The target is a phosphotransferase system EIIB component type 2/3 domain-containing protein from Bacillota.

Target sequence: MNRKPLVLVVCGAGTLTSVIASQGVEQGLKKRGITDVEIKVGRLDDIGRYADRITVLVASMNIRQKYDFPVINAISFLTGDEDGQERVVDKVADILKNK

Starting nanobody, numbered sequentially along the chain: EVQLVESGGGLVQAGGSLRLSCAASGFTSSNSVDGWYRQAPGKQRVVVASINVKGKGFYPDSVKGRFTISRDNAKNTVYLQMNSLKPEDTAVYYCAKHIIRGLDLDDHWGQGTQVTVSS

Backbone model:
């Protein structure tokens, strides 16, 4: 059973901001040679639906709930903060490499 | 407090162009992600364009190369230029503004404008 790791990208209001973050994460991971990964955009209520599959949750908003998987804030993609974006992608990449 | 009003919709022939406008009023902020959604009858609302705080546009593949989002902060207005329109682009188009407040978003929606593309 060879399932790809799942990066779930969420925001609180709709998918508009999640599309920005997901495209940025995908591009940043590809730049680092990481392509064997599933990236999904979702809403907050999708977190429970995918909880057993999530490798890392990337959120374009503050997530106060505690989970058994890492949660990375990705607001830097919305603001255009390039250094912050690199830090987000580095954190996601580290998690995907099973560190 | 923030009100968004879409305009520029209408009927256009396939291959044609329309420019939608989204004017924001009230206590608004340029520290926002703005964008456009569309919804065809019986279908879910989907994103067709987003623009980040620094003005970079993001698009799904279905409209990439045909649609362009832009923003005029002096007029508090976001635009969607739609070129090479197809009948499948027929939908109600909604603008949205997501104001960044710390680590949270303050979300605002317009009421929609109809775009109809005839074959």
């Amino acid at each position: 059973m060879n399932r790809k790791p799942l990066v779930l990208v969420v925001c609180g209001a709709g998918t508009l901001t999640s599309v920005i973050a997901s495209q940025g994460v995908e591009q940043g991971l590809k730049k680092r040679g990481i392509t064997d990964v599933e990236i999904k955009v979702g809403r907050l209520d999708d977190i429970g639906r995918y909880a057993d599959r999530i490798t890392v949750l990337v959120a374009s908003m503050n997530i106060r709930q505690k989970y058994d998987f890492p949660v990375i804030n990705a607001i830097s993609f919305l603001t255009g903060d390039e250094d912050g974006q690199e830090r987000v992608v580095d954190k996601v990449a580290d998690i995907l490499k099973n560190k | 407090e923030v009100q968004l009003v879409e305009s520029g919709g209408g009927l256009v022939q396939a291959g044609g162009s329309l420019r939608l406008s989204c004017a924001a009023s009230g206590f608004t902020s340029s520290n926002s992600v703005d964008g456009w959604y569309r919804q065809a009858p019986g279908k879910q609302r989907v994103v067709v364009a987003s623009i980040n705080v620094k003005g970079k546009g993001f698009y799904p593949d279905s409209v990439k190369g045909r649609f362009t989002i832009s923003r005029d902060n002096a007029k508090n207005t976001v635009y969607l230029q739609m070129n090479s329109l197809k009948p499948e682009d027929t939908a109600v188009y909604y603008c949205a503004k997501h104001i960044i407040r710390g680590l949270d978003l303050d979300d605002h929606w317009g009421q929609g404008t109809q775009v109809t593309v005839s074959s």

All structures and binding outcomes here are predicted by computation, and none is measured.

The first design makes the edit p.Asn52Gln in the binder's CDR2, where Asn52 lightly touches target Ile20, Phe77, Leu78 and Gly80. Carrying this edit, the nanobody is predicted to be a weaker binder than the starting sequence, which remains the template, meaning the best design so far. Gln52 forms a hydrogen bond to the backbone of target Phe77, but the longer side chain may fit too poorly to profit from it.

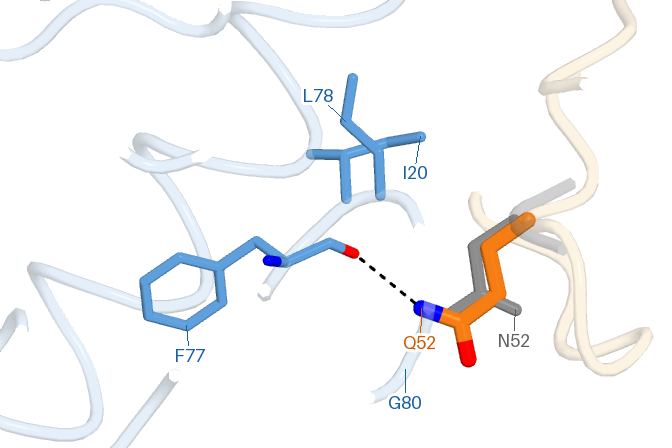
The edit p.Asn52Gln beside target Ile20, Phe77, Leu78 and Gly80, with the old side chain gray, the new one orange and target residues blue. Dashes in these pictures mark polar contacts in a single prediction; the text follows the consensus of the predictions, so the two can differ.

Next, p.Asp106Glu lengthens an acidic CDR3 residue that has no lasting contact with the target. Following this edit, the binder is expected to bind about as strongly as before, and the template is unchanged. Glu106 also stays off the target, which probably explains why the extra length matters so little.

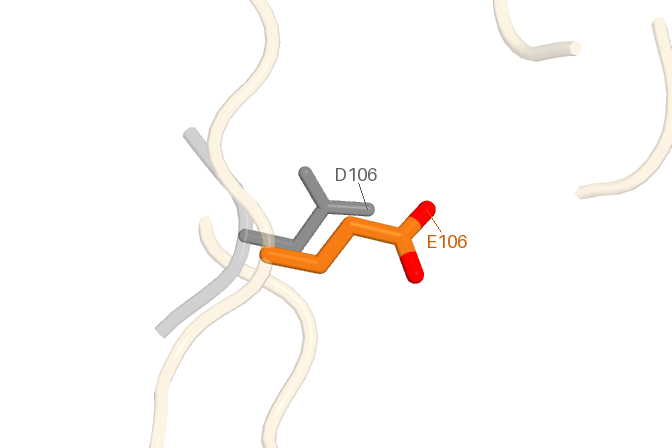
The edit p.Asp106Glu, with no target residue near enough to draw.

Two CDR3 edits come together, p.His98Ala and p.Gly102Gln. His98 rests against target Leu16 and Thr17, while Gly102 grazes target Ile75. In the prediction, the pair seems to help binding, and both edits enter the template. Ala98 only brushes target Thr17, and Gln102 has no steady partner. Binder Ser50 also loses its packing against target Leu16, as does binder Ile100 against target Leu78. These contacts do not explain the gain. Removing a bulky polar ring beside a hydrophobic residue might help, but neither edit is tested alone.

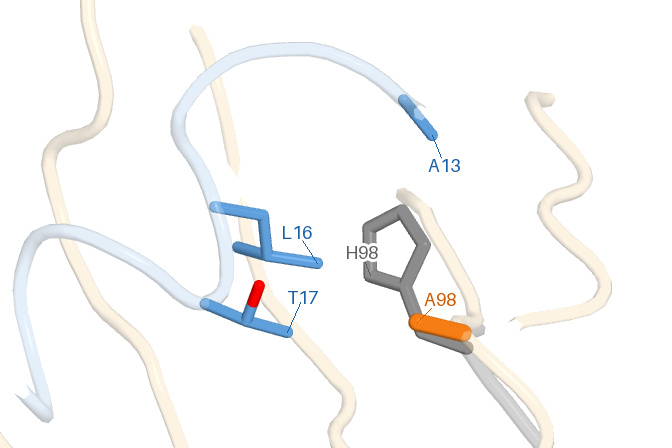
The edit p.His98Ala near target Ala13, Leu16 and Thr17.

The edit p.Asn52Met replaces an asparagine that now sits against target Leu78. With methionine here, the design is predicted to be a far weaker binder than the template, so Asn52 stays. No reliable bound arrangement emerges, leaving no new contacts to read. Methionine might seem a good neighbor for leucine, but like glutamine it may be too large for this spot.

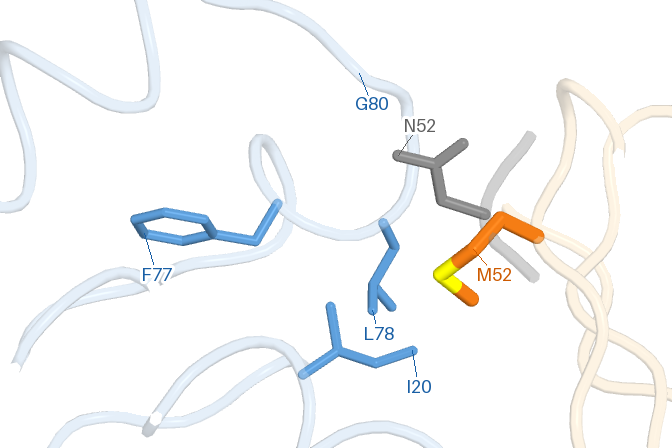
The edit p.Asn52Met among target Ile20, Phe77, Leu78 and Gly80.

In CDR3, p.Asp107Glu extends a side chain that lies against target Ala13. After this edit, modelled binding is about as strong as before, and the template keeps Asp107. Glu107 skims target Ala13 and Gly14, while binder Phe58 gains contact with target Gln23. The length of the acid appears to matter little.

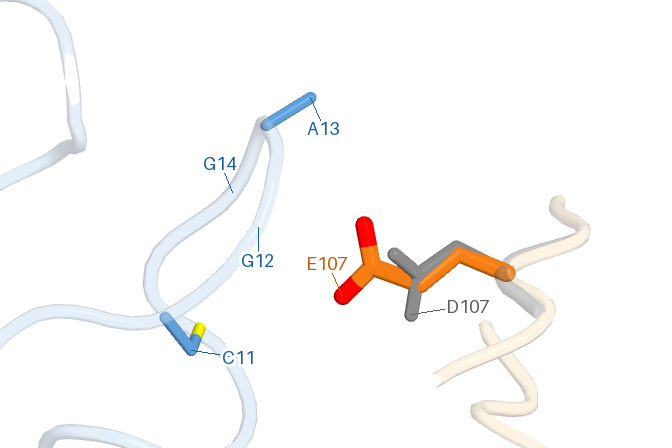
The edit p.Asp107Glu beside target Cys11, Gly12, Ala13 and Gly14.

The next design pairs p.Asp34Met in CDR1 with p.Asn52Ile. Asp34 just reaches target Leu16, and Asn52 leans on target Leu78. On a computed reading, the pair seems to hurt binding badly, and neither edit is kept. The binder has no dependable placement on the target. Trouble with a bulkier, branched residue at 52 would fit the earlier designs, though Met34 may contribute.

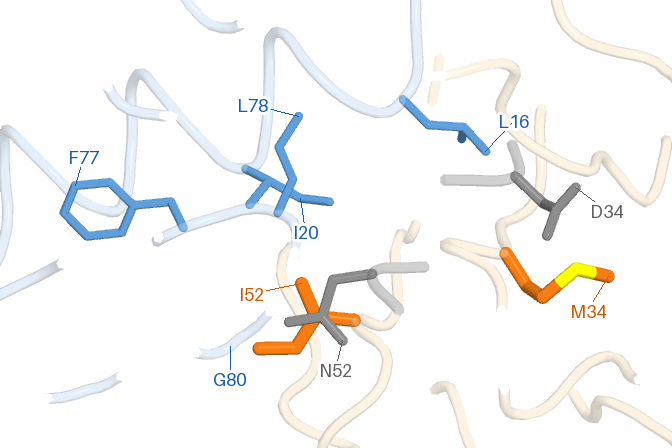
The edits p.Asn52Ile and p.Asp34Met with target Leu16, Ile20, Phe77, Leu78 and Gly80.

With p.Ser50His, a ring replaces a small CDR2 residue that hydrogen-bonds to the backbone of target Leu16 and contacts target Ile20. Carrying histidine, the design is predicted to bind more weakly than the template, which retains Ser50. His50 still meets Ile20 but trades the backbone bond for one to target Gln23. Binder Val33, Asn52 and Phe58 lose their packing against target Thr17, Leu78 and Ile20, respectively, suggesting that the ring props the surfaces apart.

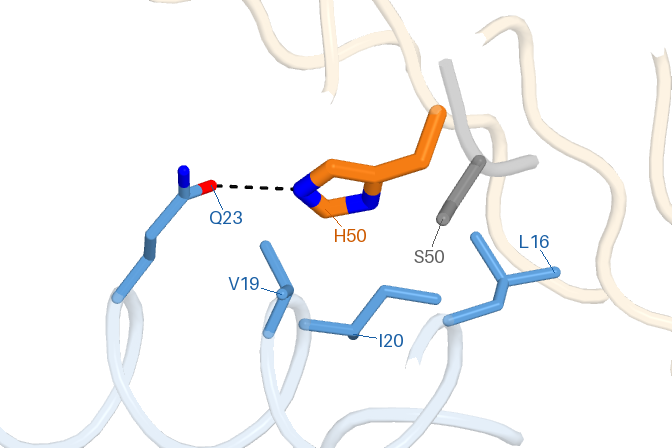
The edit p.Ser50His facing target Leu16, Val19, Ile20 and Gln23.

Another design combines p.Val53Ile with p.Asp107Glu. Val53 in CDR2 shares a backbone-to-backbone hydrogen bond with target Leu78 and rests on target Thr79, while Asp107 meets target Ala13. Following these edits, predicted binding is weaker, and both are dropped. Ile53 keeps the valine's contacts and adds packing against Leu78, as does binder Ile100. Glu107 bonds to the backbone of target Gly14. Since p.Asp107Glu alone is about neutral, Ile53 is the likelier cause, although the added contacts do not show why.

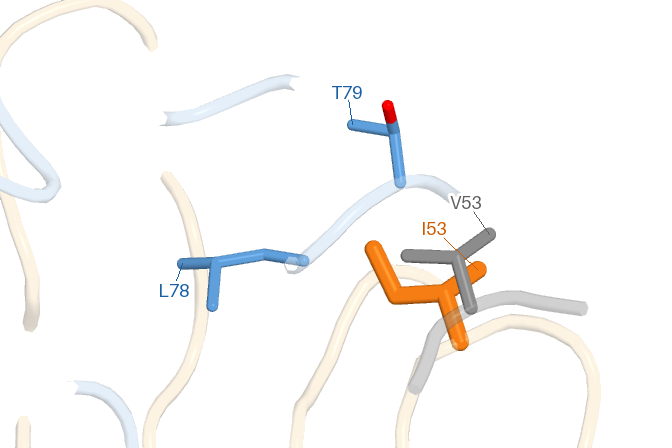
The edit p.Val53Ile next to target Leu78 and Thr79.

The edits p.Lys54Arg and p.Leu105Ile each preserve side-chain character. Lys54 in CDR2 contacts target Gly80 and hydrogen-bonds to its backbone, while Leu105 in CDR3 fits against target Thr17 and Leu78. As modelled, the pair seems to hurt binding, so the template stands. Arg54 touches Gly80 without the bond, and Ile105 only grazes target Thr17, Ser60 and Leu78, though binder Val53 and Ile100 gain packing against Leu78. Isoleucine branches nearer the backbone and may fill leucine's space poorly, but either edit could be responsible.

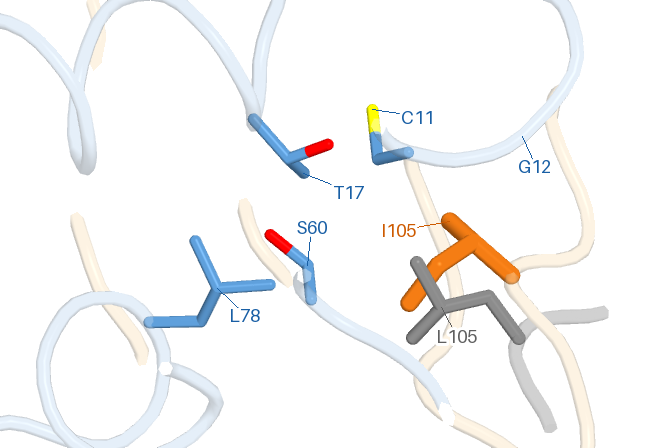
The edit p.Leu105Ile among target Cys11, Gly12, Thr17, Ser60 and Leu78.

Next come p.Gly35Trp in CDR1 and p.Phe58Thr in CDR2. Gly35 is in faint contact with target Leu16, and Phe58 lies against target Ile20. With both edits, the design is expected to be a much weaker binder than the template and is set aside. No convincing complex is found. Tryptophan may crowd Leu16, and threonine would offer Ile20 less hydrophobic surface, but the effects cannot be separated.

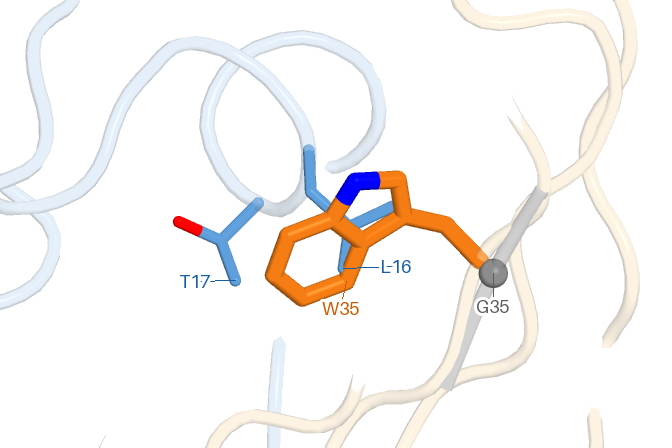
The edit p.Gly35Trp near target Leu16 and Thr17, with the variant overlaid on the template's pose.

In CDR3, p.Leu103Gly accompanies p.Asp107Arg. Leu103 brushes target Asn62, and Asp107 sits against target Ala13. Following these edits, the binder is predicted to bind more strongly and becomes the template. Gly103 lightly touches target Ser60, Met61, Asn62 and Ile75, while Arg107 keeps the Ala13 contact and adds a hydrogen bond to its backbone. Binder Leu105 now reaches target Gly12 and Ala13, and framework Tyr37 of the binder bonds to target Thr15, although binder Lys54 loses its bond to target Gly80. Glycine's flexibility and arginine's long reach as a hydrogen-bond donor may together seat the loop better.

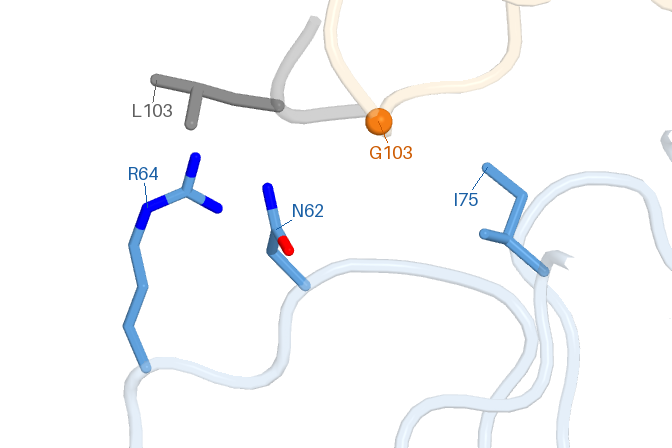
The edit p.Leu103Gly beside target Asn62, Arg64 and Ile75.

The edit p.Ser30Asp adds a charge in CDR1, where Ser30 has no stable target contact. It seems binding-neutral in the prediction and is not carried forward. Asp30 finds no partner either, so the position probably lies outside the interface.

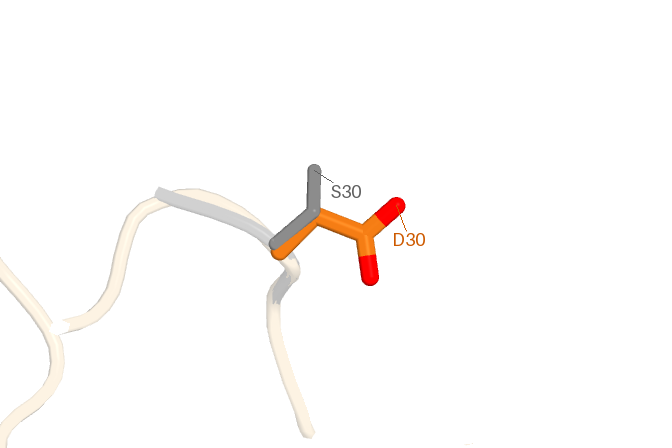
The edit p.Ser30Asp, with no target residue within drawing range.

The next design makes p.Leu105Gly and p.Arg107Asp. Leu105 nestles against target Gly12, Ala13, Thr17 and Leu78, and Arg107 contacts Ala13 and bonds to its backbone. Carrying the pair, the design is predicted to bind far more weakly than the template, which is retained. The binder shifts on the target, with Gly105 only skimming target Ala13 and Gly14. Asp107 contacts Gly14 and bonds to target Thr15 and the backbone of Thr15 and Leu16, while binder Tyr37 loses its bonds to those residues. Binder Val33 leaves target Thr17, binder Ser50 bonds to target Gln23, and binder Phe58 meets target Gln23 and Gly24. Losing the leucine plausibly removes a hydrophobic anchor that the new contacts cannot replace, though the charge reversal may share the blame.

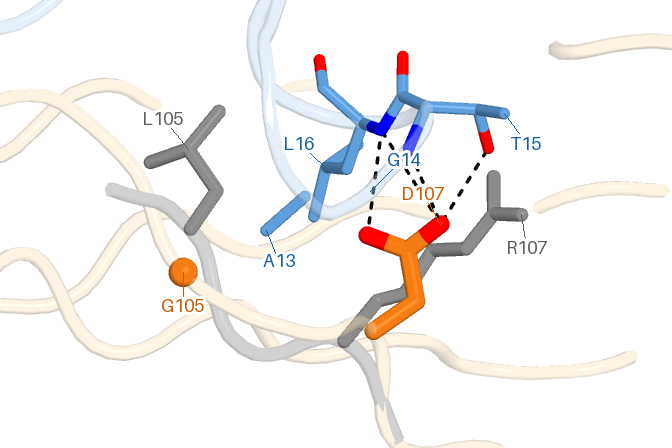
The edits p.Arg107Asp and p.Leu105Gly near target Ala13, Gly14, Thr15 and Leu16, with the template overlaid on the new pose.

With p.Lys54Tyr, an aromatic ring replaces the lysine resting on target Gly80. After this edit, computed binding is far weaker, and Lys54 stays. No trustworthy pose is available to explain it. Target Asp81 and Glu82 are nearby, so a flexible, positive side chain may suit this edge better than a neutral ring.

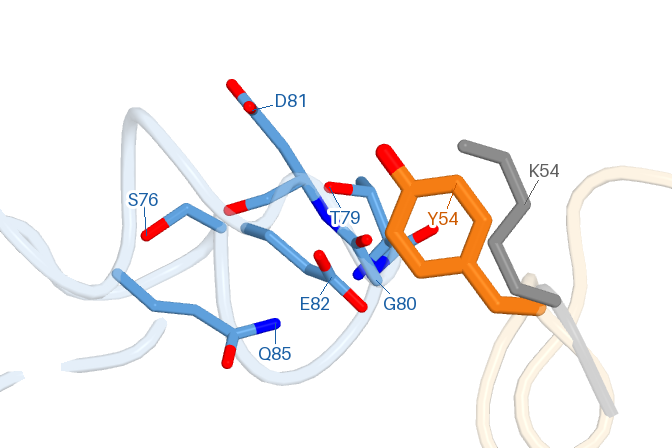
The edit p.Lys54Tyr near target Thr79, Gly80, Asp81 and Glu82, with the variant overlaid on the template's pose.

Another design joins p.Val53Thr to p.Gly103Leu. Val53 holds its backbone bond to target Leu78 and its contact with target Thr79, while Gly103 grazes target Ser60, Met61, Asn62 and Ile75. In the prediction, the pair seems to hurt binding severely, and neither edit is adopted. Thr53 keeps those contacts and adds a bond to the Thr79 backbone, and binder Lys54 regains its bond to target Gly80. Leu103 brushes only Asn62. Binder Tyr37 loses its bond to target Thr15, and binder Asn52 and Leu105 lose packing against target Leu78 and Gly12, respectively. The Thr15 and Gly12 contacts appear when glycine is introduced and vanish here, hinting that it helps seat CDR3, but a polar residue at 53 may carry its own cost.

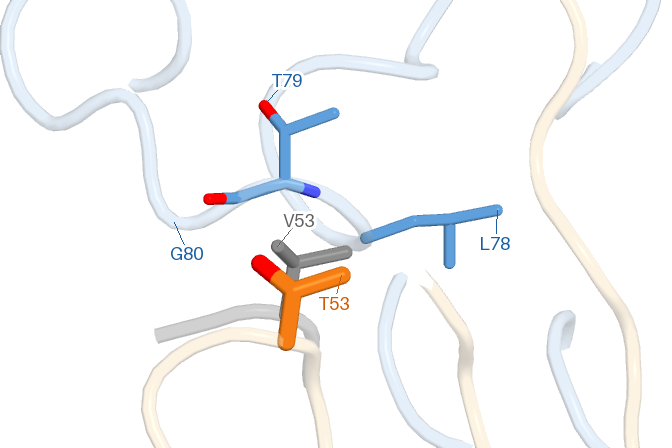
The edit p.Val53Thr beside target Leu78, Thr79 and Gly80.

The edit p.Asp104Tyr changes a CDR3 residue in slight contact with target Asn62. Carrying tyrosine, the design is predicted to be a stronger binder than the template and takes its place. Tyr104 has no steady target contact, so the contacts leave the gain unexplained. An effect on the loop's shape or charge is possible.

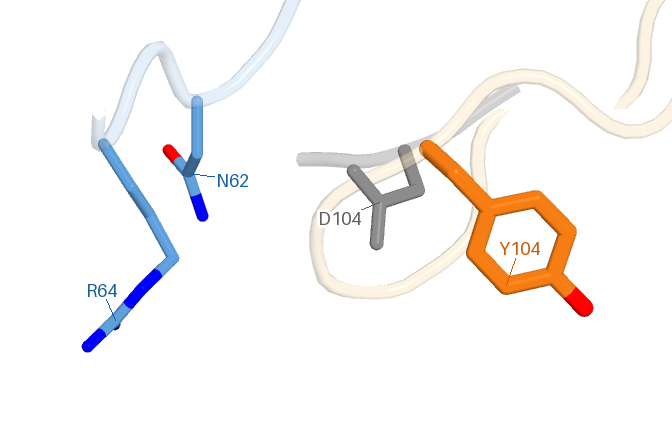
The edit p.Asp104Tyr near target Asn62 and Arg64.

The edits p.Val53Trp and p.Gly103Gln both add bulk. Val53 bonds through its backbone to target Leu78 and touches target Thr79, while Gly103 just reaches target Met61 and Asn62. Following these edits, the binder is expected to bind far more weakly, and the template is unchanged. No bound arrangement is predicted with confidence. Tryptophan may overcrowd its site, glutamine may restrict CDR3, or both.

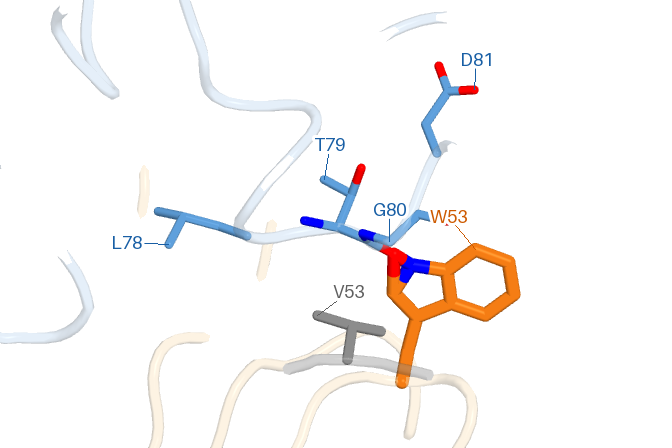
The edit p.Val53Trp beside target Leu78, Thr79, Gly80 and Asp81.

The best design overall carries p.His98Ala, p.Gly102Gln, p.Leu103Gly, p.Asp104Tyr and p.Asp107Arg, all in CDR3. It is predicted to bind far better than the starting nanobody, with a confidently modelled interface.

Final sequence: EVQLVESGGGLVQAGGSLRLSCAASGFTSSNSVDGWYRQAPGKQRVVVASINVKGKGFYPDSVKGRFTISRDNAKNTVYLQMNSLKPEDTAVYYCAKAIIRQGYLDRHWGQGTQVTVSS

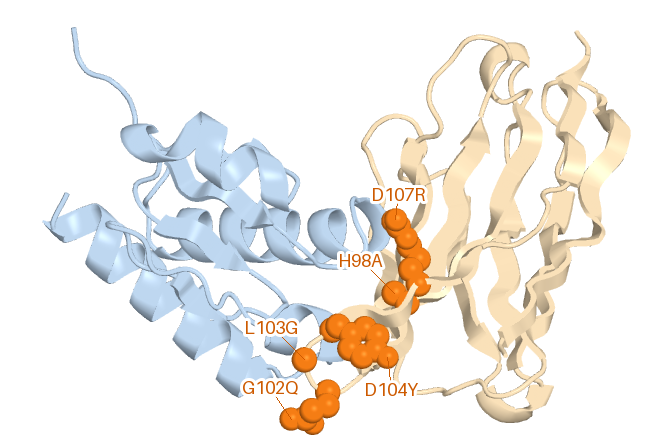
The whole final complex, with the target pale blue, the binder pale orange and side chains that differ from the start as orange spheres.

The predictions favor a binder that covers the target's hydrophobic Leu16, Ile20, Ile75 and Leu78 and hydrogen-bonds to the backbone nearby. Binder Val33, Phe58, Ile100 and Leu105 supply much of the nonpolar cover, with Val47 against target Thr15. Binder Tyr37 bonds to target Thr15 and Leu16, and binder Ser50 to Leu16, while the backbones of binder Val53 and Tyr59 bond to target Leu78 and Gln23, respectively.

In CDR2, the favored residues are a small hydroxyl at 50, compact asparagine at 52, valine at 53 and lysine at 54. In CDR3, they are leucine at 105, tyrosine at 104, small Ala98 with Gln102, and flexible Gly103 with positive Arg107, the last two combinations being supported only as pairs. The predictions argue against larger side chains at 50 and 52, tyrosine at 54 and, on evidence from paired edits, bulk at 35 or replacement of Val53, Phe58, Gly103 or Leu105. An added hydrogen bond is a poor guide by itself, since several designs gain one and are still predicted to bind more weakly.